The target was an Hpt domain-containing protein from Chitinibacteraceae.

Target sequence, possibly a single domain of the protein: MTTTSDLTAELQQELHDIERMFAELTQAVGMDMQDELLALFFPTQDECLNGLEQAISENNVEQIVGFAHKLKGAAGQLGGTRMATHCKRIEMAVKLKDMPTVMTEFAALQLLGQKISEQLRVV

Starting nanobody, numbered sequentially along its chain: QVQLQESGGGLVQPGGSLRLSCAASGSTFGILFRGWYRQAPGKQRELVAAIGKTGRLFYADSVKGRFTISRDNAKNTVYLQMNSLKPEDTAVYYCTARLWSGFAQYWGQGTQVTVSS

A model of the two together, with the target as the first chain:
């Protein structure tokens, strides 16, 4: 189980990587697009996390794979490697019918997504 | 997947005004920003103005106070109002859109703006 201390380190590393992606994109494009990226990312994260929660409760394999795959792509584009890894593990575990792993990884993903939202979402 | 079409270019005297339009068609979901670049003969393409998905505005220093970018989301169209035009504004103006997916950038075919006596 990830402890509170382990999650804090994971969150800090994830935020660092996301901020580095913003800086790299700003340099490549010539303008800061952080707000625009987050305005697209957070609705996708909300849809996928809510969809995963529902699909897991229904044991709907197709929907679990679909939402995990979607969030994996969106998080990866943002530089959110740890979120993307949790999503990949969910995809792989559900195809093996390893529901304990699906639930463990979803809990970690959900908490990481919540903490990222608290740090980056603009009110 | 996104098609961009400029209009509104032309010949104008120094001090005059032009309004460029850029209509977008195709899949426009996930556009991070839309804007205008320009390229004068023998020069590199340069950013003129951009508007982000959130409504944030960006202007090159050389056009601040003279050019205004705006959008009409219902018409999927971005406008560039160019006032107090100078000969150095002469260029081909390209509209552009940058997507979130793969950070792909799309360009229109360009419209000529010529500022001359």
């Amino acid at each position: 189980m990830t402890t509170t201390s382990d999650l804090t380190a994971e969150l800090q590393q994830e935020l660092h990587d996301i901020e580095r992606m913003f800086a790299e994109l700003t340099q490549a494009v010539g303008m800061d697009m952080q707000d625009e990226l987050l305005a697209l990312f957070f609705p996708t994260q909300d849809e996928c996390l809510n969809g995963l929660e529902q699909a897991i409760s229904e044991n709907n394999v197709e929907q679990i794979v679909g939402f995990a795959h979607k969030l994996k792509g969106a998080a990866g584009q943002l530089g959110g490697t740890r979120m993307a890894t949790h999503c990949k593990r969910i995809e792989m575990a559900v195809k093996l019918k390893d529901m304990p792993t699906v639930m463990t990884e979803f809990a970690a993903l959900q908490l990481l997504g919540q903490k990222i939202s608290e740090q980056l979402r603009v009110v | 997947q996104v098609q961009l079409q400029e209009s509104g270019g032309g010949l104008v005297q120094p001090g005059g005004s032009l309004r460029l339009s850029c209509a977008a068609s195709g899949s426009t979901f996930g556009i991070l920003f839309r804007g205008w670049y320009r390229q004068a003969p023998g020069k590199q393409r340069e950013l003129v103005a951009a508007i982000g998905k959130t409504g944030r505005l960006f202007y090159a220093d050389s056009v601040k106070g003279r050019f205004t970018i705006s959008r009409d989301n219902a018409k999927n169209t971005v406008y560039l109002q160019m006032n107090s035009l100078k000969p150095e504004d002469t260029a081909v103006y390209y509209c552009t859109a940058r997507l979130w997916s793969g950070f792909a950038q799309y360009w229109g075919q360009g419209t000529q703006v010529t500022v001359s006596s």

All structures and effects on binding described here were computed rather than measured, and may be mistaken.

Following R56T in the binder's CDR2, predicted affinity decreased relative to the starting design, which remained the running best. R56 had formed salt bridges with target D35 and E36 and a hydrogen bond to the backbone of D32. The variant could not be placed reliably on the target, plausibly because threonine has neither the reach nor the charge to engage this acidic patch.

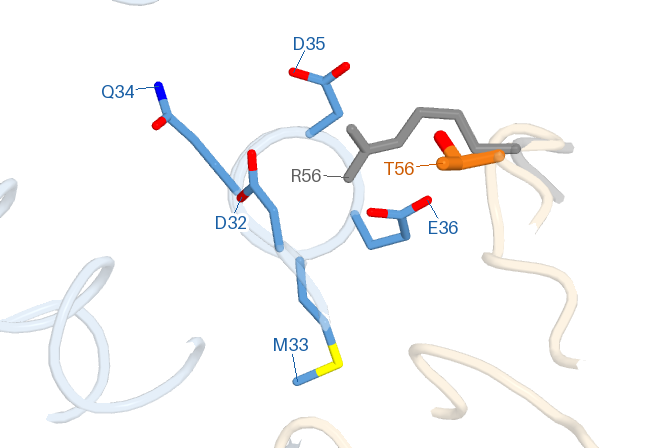
R56T laid onto the earlier design's pose near target D32, D35 and E36, with the old side chain gray, the new one orange and target residues blue. Only one of the repeated predictions is pictured each time, with dashes for its possible hydrogen bonds; the description keeps to bonds found in a majority of the models.

With L32P in CDR1, the binder was predicted to bind more weakly, and the mutation was dropped. L32 had rested against target M33, E36, L37 and L40, whereas the proline variant's pose was uncertain. Proline may have covered this largely nonpolar surface less well, or distorted the binder's loop.

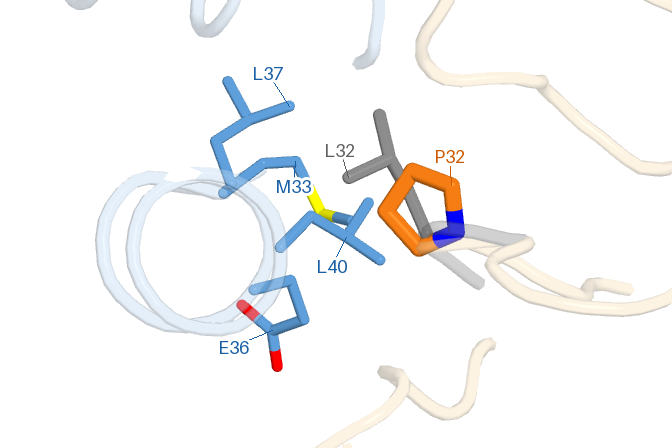
L32P beside target M33, E36, L37 and L40.

The modelled effect of F103Y in CDR3 was to leave binding about as it was. Tyrosine kept the phenylalanine's contacts with target L25 and L37, and also met Q77, hydrogen bonding to its backbone. The added bond brought no clear benefit, perhaps because it only replaced one with water, and F103 stayed.

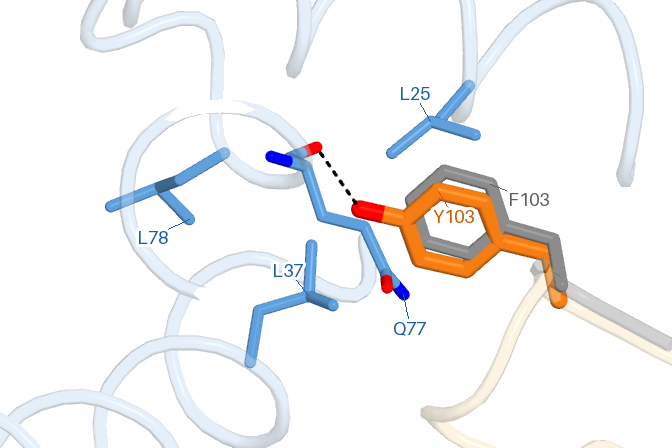
F103Y among target L25, L37, Q77 and L78.

Computed affinity was roughly maintained after G102F, also in CDR3, so the running best was unchanged. Glycine and phenylalanine both hydrogen bonded to target Q77 through their own backbone. Such a bond needs no particular side chain, and the ring found no additional contact.

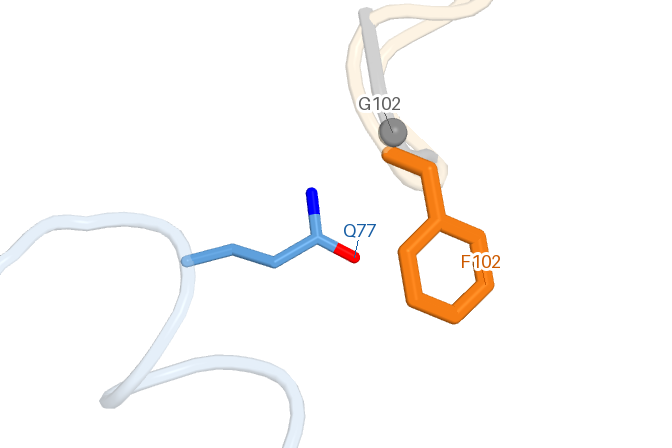
G102F next to target Q77.

Following W100L in CDR3, the binder was expected to bind about as strongly as before, and the mutation was not kept. W100 had lain against target L37, L40, F41, A74 and Q77. Leucine gave up F41 and A74 but held the rest, while binder F58 gained a contact with target M33. A smaller hydrophobic side chain apparently sufficed here.

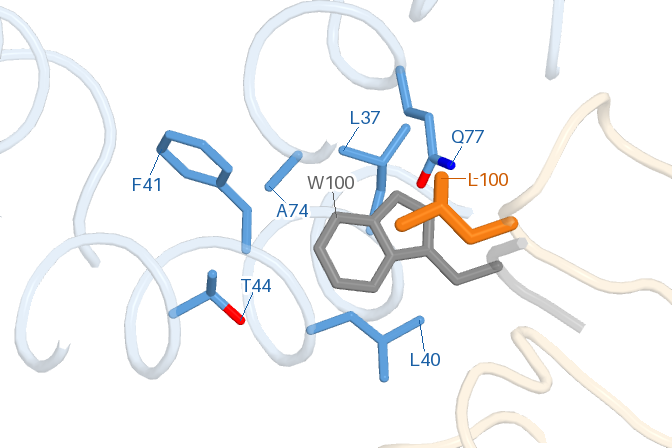
W100L with target L37, L40, F41, A74 and Q77.

T54Y in CDR2 weakened predicted binding and was discarded. T54 had sat against target D35 and E36 at the start of a helix, hydrogen bonding to E36. No dependable pose emerged with tyrosine, whose hydroxyl sits at the end of a bulky ring that may not have fitted so close to the helix.

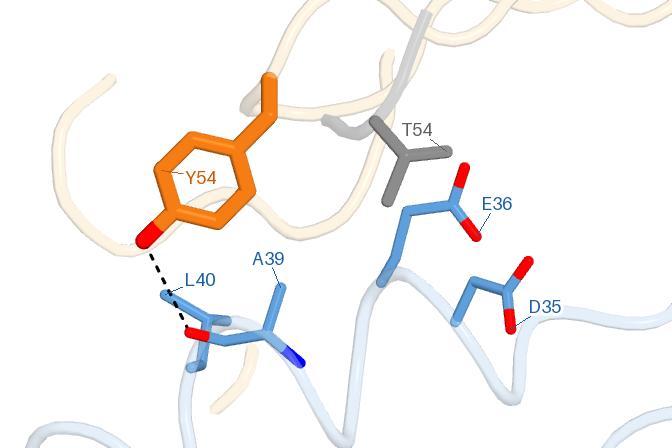
T54Y near target D35, E36, A39 and L40.

Against the running best, modelled affinity fell with R56S, and arginine was retained. As with threonine, the model could not settle on a pose to replace the one in which R56 engaged target D32, D35 and E36. Together, these steps suggested that a short hydroxyl side chain was no substitute for a long, positively charged one.

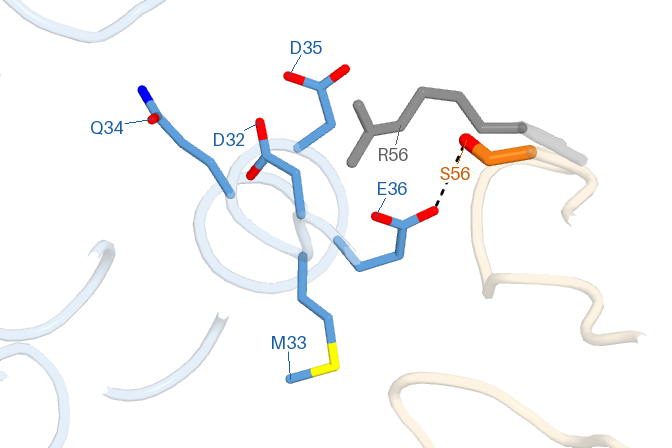
R56S beside the target stretch from D32 to E36.

With F58H in CDR2, the binder was predicted to hold the target about as well as before, and the running best stood. F58 had touched target M31, but histidine made no consistent contact, and binder L32 also lost target M33. Neither interaction seemed essential.

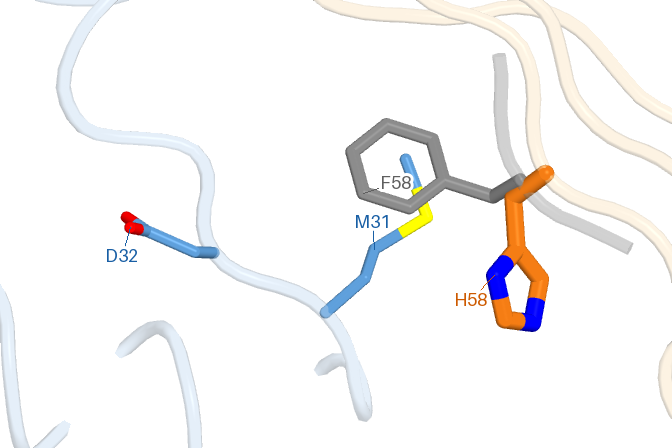
F58H near target M31 and D32.

The computed effect of T54K was to weaken binding, so T54 stayed. Lysine might seem a natural partner for target D35 and E36, which the threonine had contacted, yet the variant's position on the target was uncertain. Since tyrosine had also fared worse, a compact fit and the hydrogen bond to E36 probably mattered more here than charge.

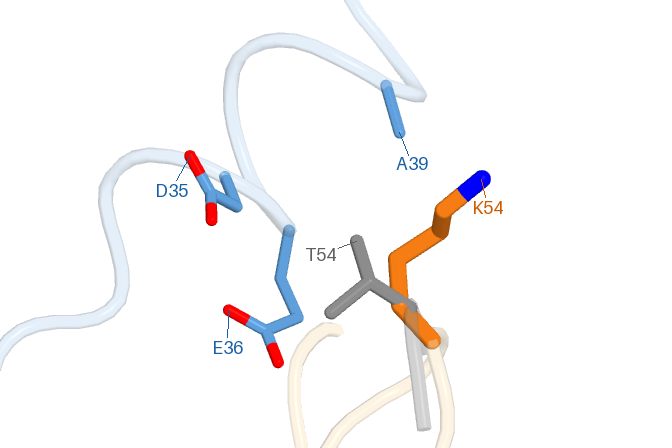
T54K facing target D35, E36 and A39.

Predicted affinity held about level following S101T in CDR3, which was not carried forward. Serine and threonine each only grazed target Q77, so the extra methyl group appeared to have little to do. Elsewhere, target M33 gained a contact with binder F58 and lost one with binder L32.

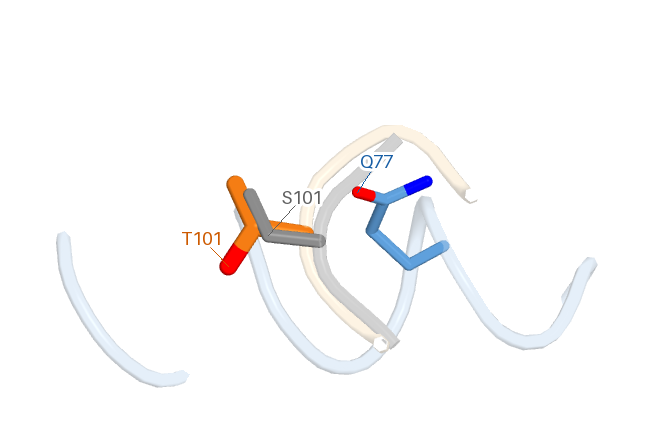
S101T alongside target Q77.

Following K53I in CDR2, the binder was predicted to bind more strongly, and this design became the running best. Both side chains lay against target E36 and L40, so the contacts alone did not explain the gain. The lysine had formed no salt bridge with E36, and isoleucine may have suited L40 better while sparing the cost of partly burying a charge.

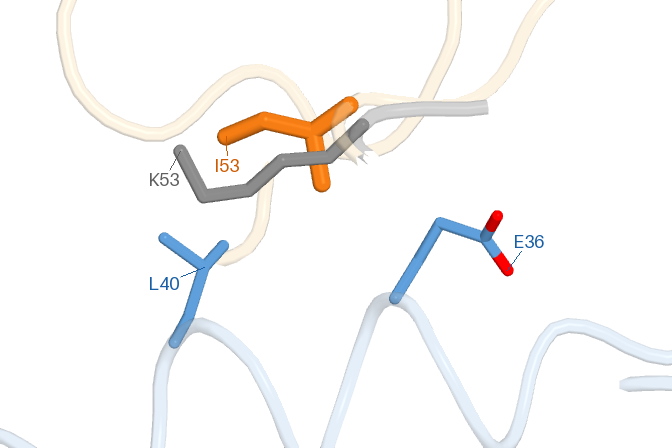
K53I against target E36 and L40.

Made on the K53I design, R98E in CDR3 weakened modelled binding and was set aside. R98 had leaned on target V29, whereas glutamate merely brushed M33. Binder F33 also lost target V29, and binder F103 lost the contact it had by then with target Q77. A carboxylate was probably a poor match for this nonpolar patch on an acidic target.

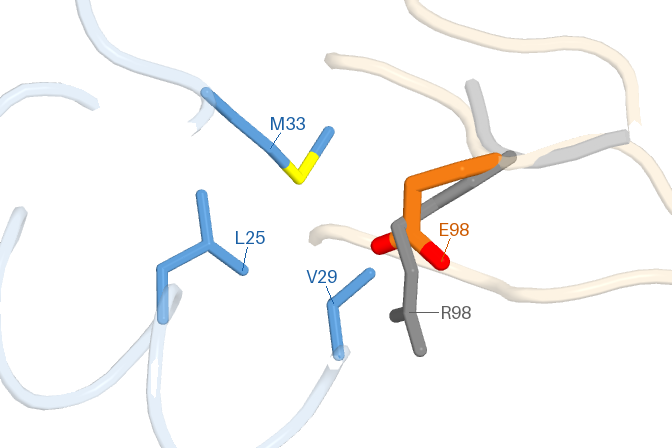
R98E near target L25, V29 and M33.

Computed affinity declined with F33S in CDR1, leaving K53I as the running best. The phenylalanine had spanned target V29, M31 and M33, in and just before the loop between helices. Serine reached only M33, and binder I53 lost target L40. A small polar residue likely left too much of this hydrophobic surface uncovered.

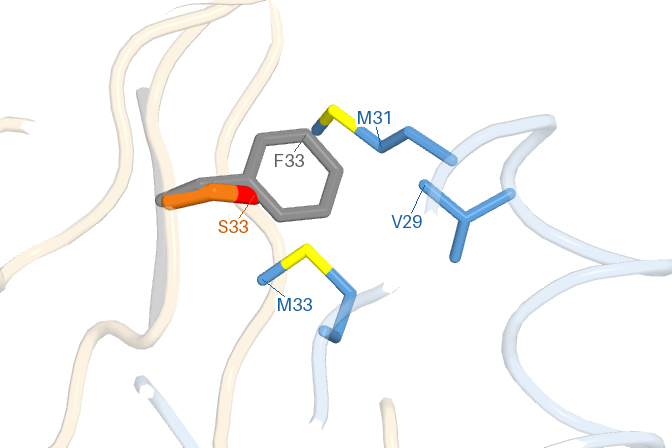
F33S with target V29, M31 and M33.

With G52K in CDR2, the binder was expected to bind more tightly, and G52K/K53I became the running best. Glycine had scarcely reached target E36. Lysine extended along M31, M33 and E36 and hydrogen bonded to the backbone of D32, while binder R56 gave up its own bond to that backbone and its salt bridge with E36. The lysine seemed to fill unused space and take over part of the arginine's role.

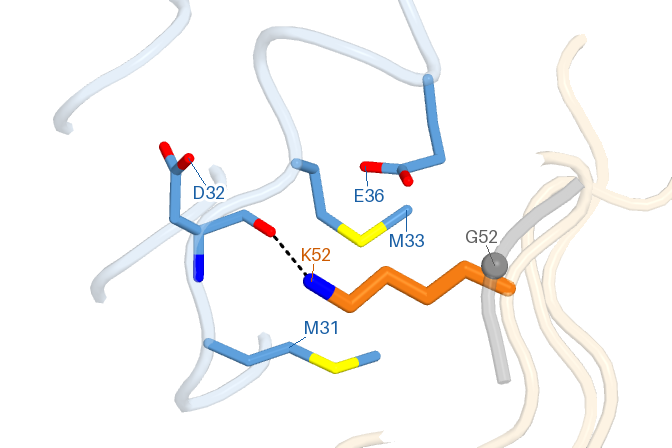
G52K among target M31, D32, M33 and E36.

R98L strengthened predicted binding and joined G52K/K53I in the running best. Where arginine had touched target V29, leucine met L25 on the same helix, although binder L32 lost target M33. Read alongside R98E, this suggested that the site preferred a hydrophobic side chain to either charge.

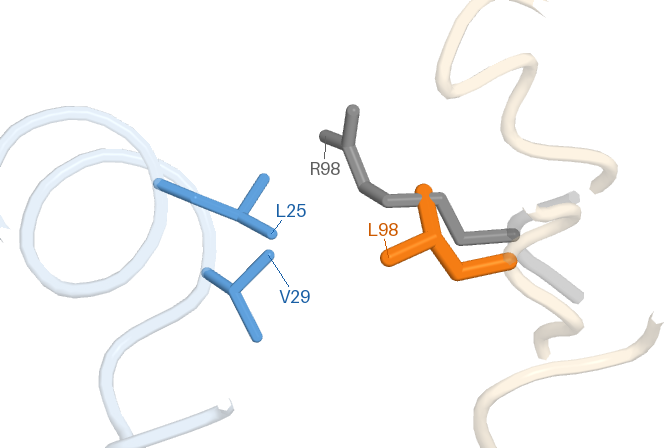
R98L beside target L25 and V29.

Relative to that design, modelled affinity dropped sharply following L32H, and the mutation was rejected. L32 had been nestled against target E36, L37 and L40, and the histidine variant could not be positioned with any certainty. With proline also unfavorable, the site appeared to need leucine's shape as well as its nonpolar character.

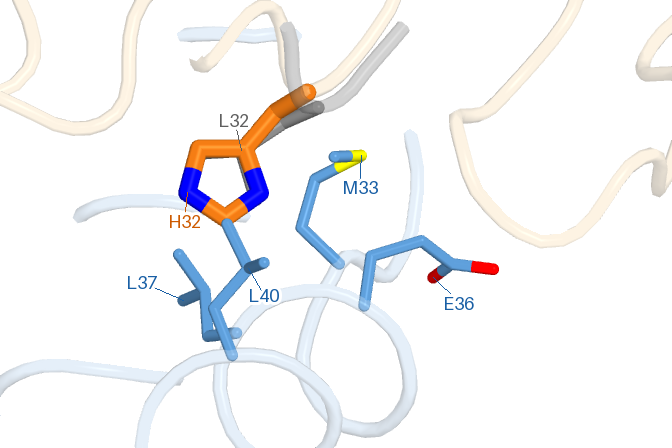
L32H near target M33, E36, L37 and L40.

The best design overall was G52K/K53I/R98L, predicted to bind far better than the start and with a confidently modelled interface.

Final sequence: QVQLQESGGGLVQPGGSLRLSCAASGSTFGILFRGWYRQAPGKQRELVAAIKITGRLFYADSVKGRFTISRDNAKNTVYLQMNSLKPEDTAVYYCTALLWSGFAQYWGQGTQVTVSS

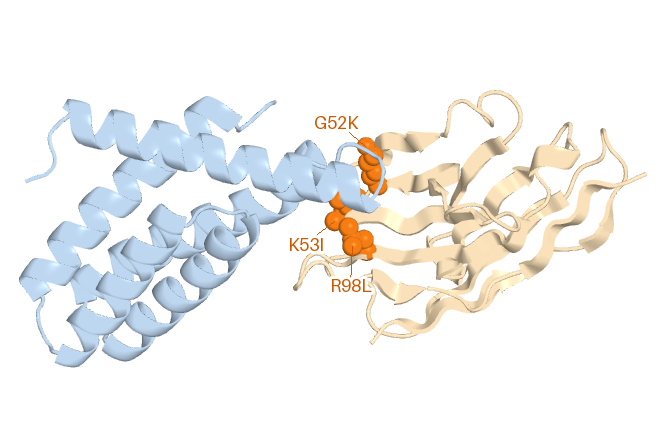
The final complex, with the target pale blue, the binder pale orange and side chains that differ from the start as orange spheres.

Taken together, the predictions favored hydrophobic cover for the target's nonpolar surface: leucine at binder position 32 against target L37 and L40, isoleucine at 53 against L40, phenylalanine at 33 over V29, M31 and M33, and leucine at 98 against L25. Binder W100 and F103 extended that cover toward target Q77 and tolerated leucine and tyrosine respectively, while positions 58, 101 and 102 were indifferent to the mutations tried. In the final model, binder framework residue Y37 also hydrogen bonded to the backbone of target V29, and binder L47 touched target G30 and M31, though neither was varied.

At the target's acidic edge, the predictions favored long basic side chains in specific places, with binder K52 reaching the backbone of target D32 and binder R56 pairing with target D35. Between them, they favored a compact threonine at binder position 54, hydrogen bonded to target E36. They argued against bulky or long residues at 54, short polar ones at 33 or 56, charge at 98, and proline or especially histidine at 32.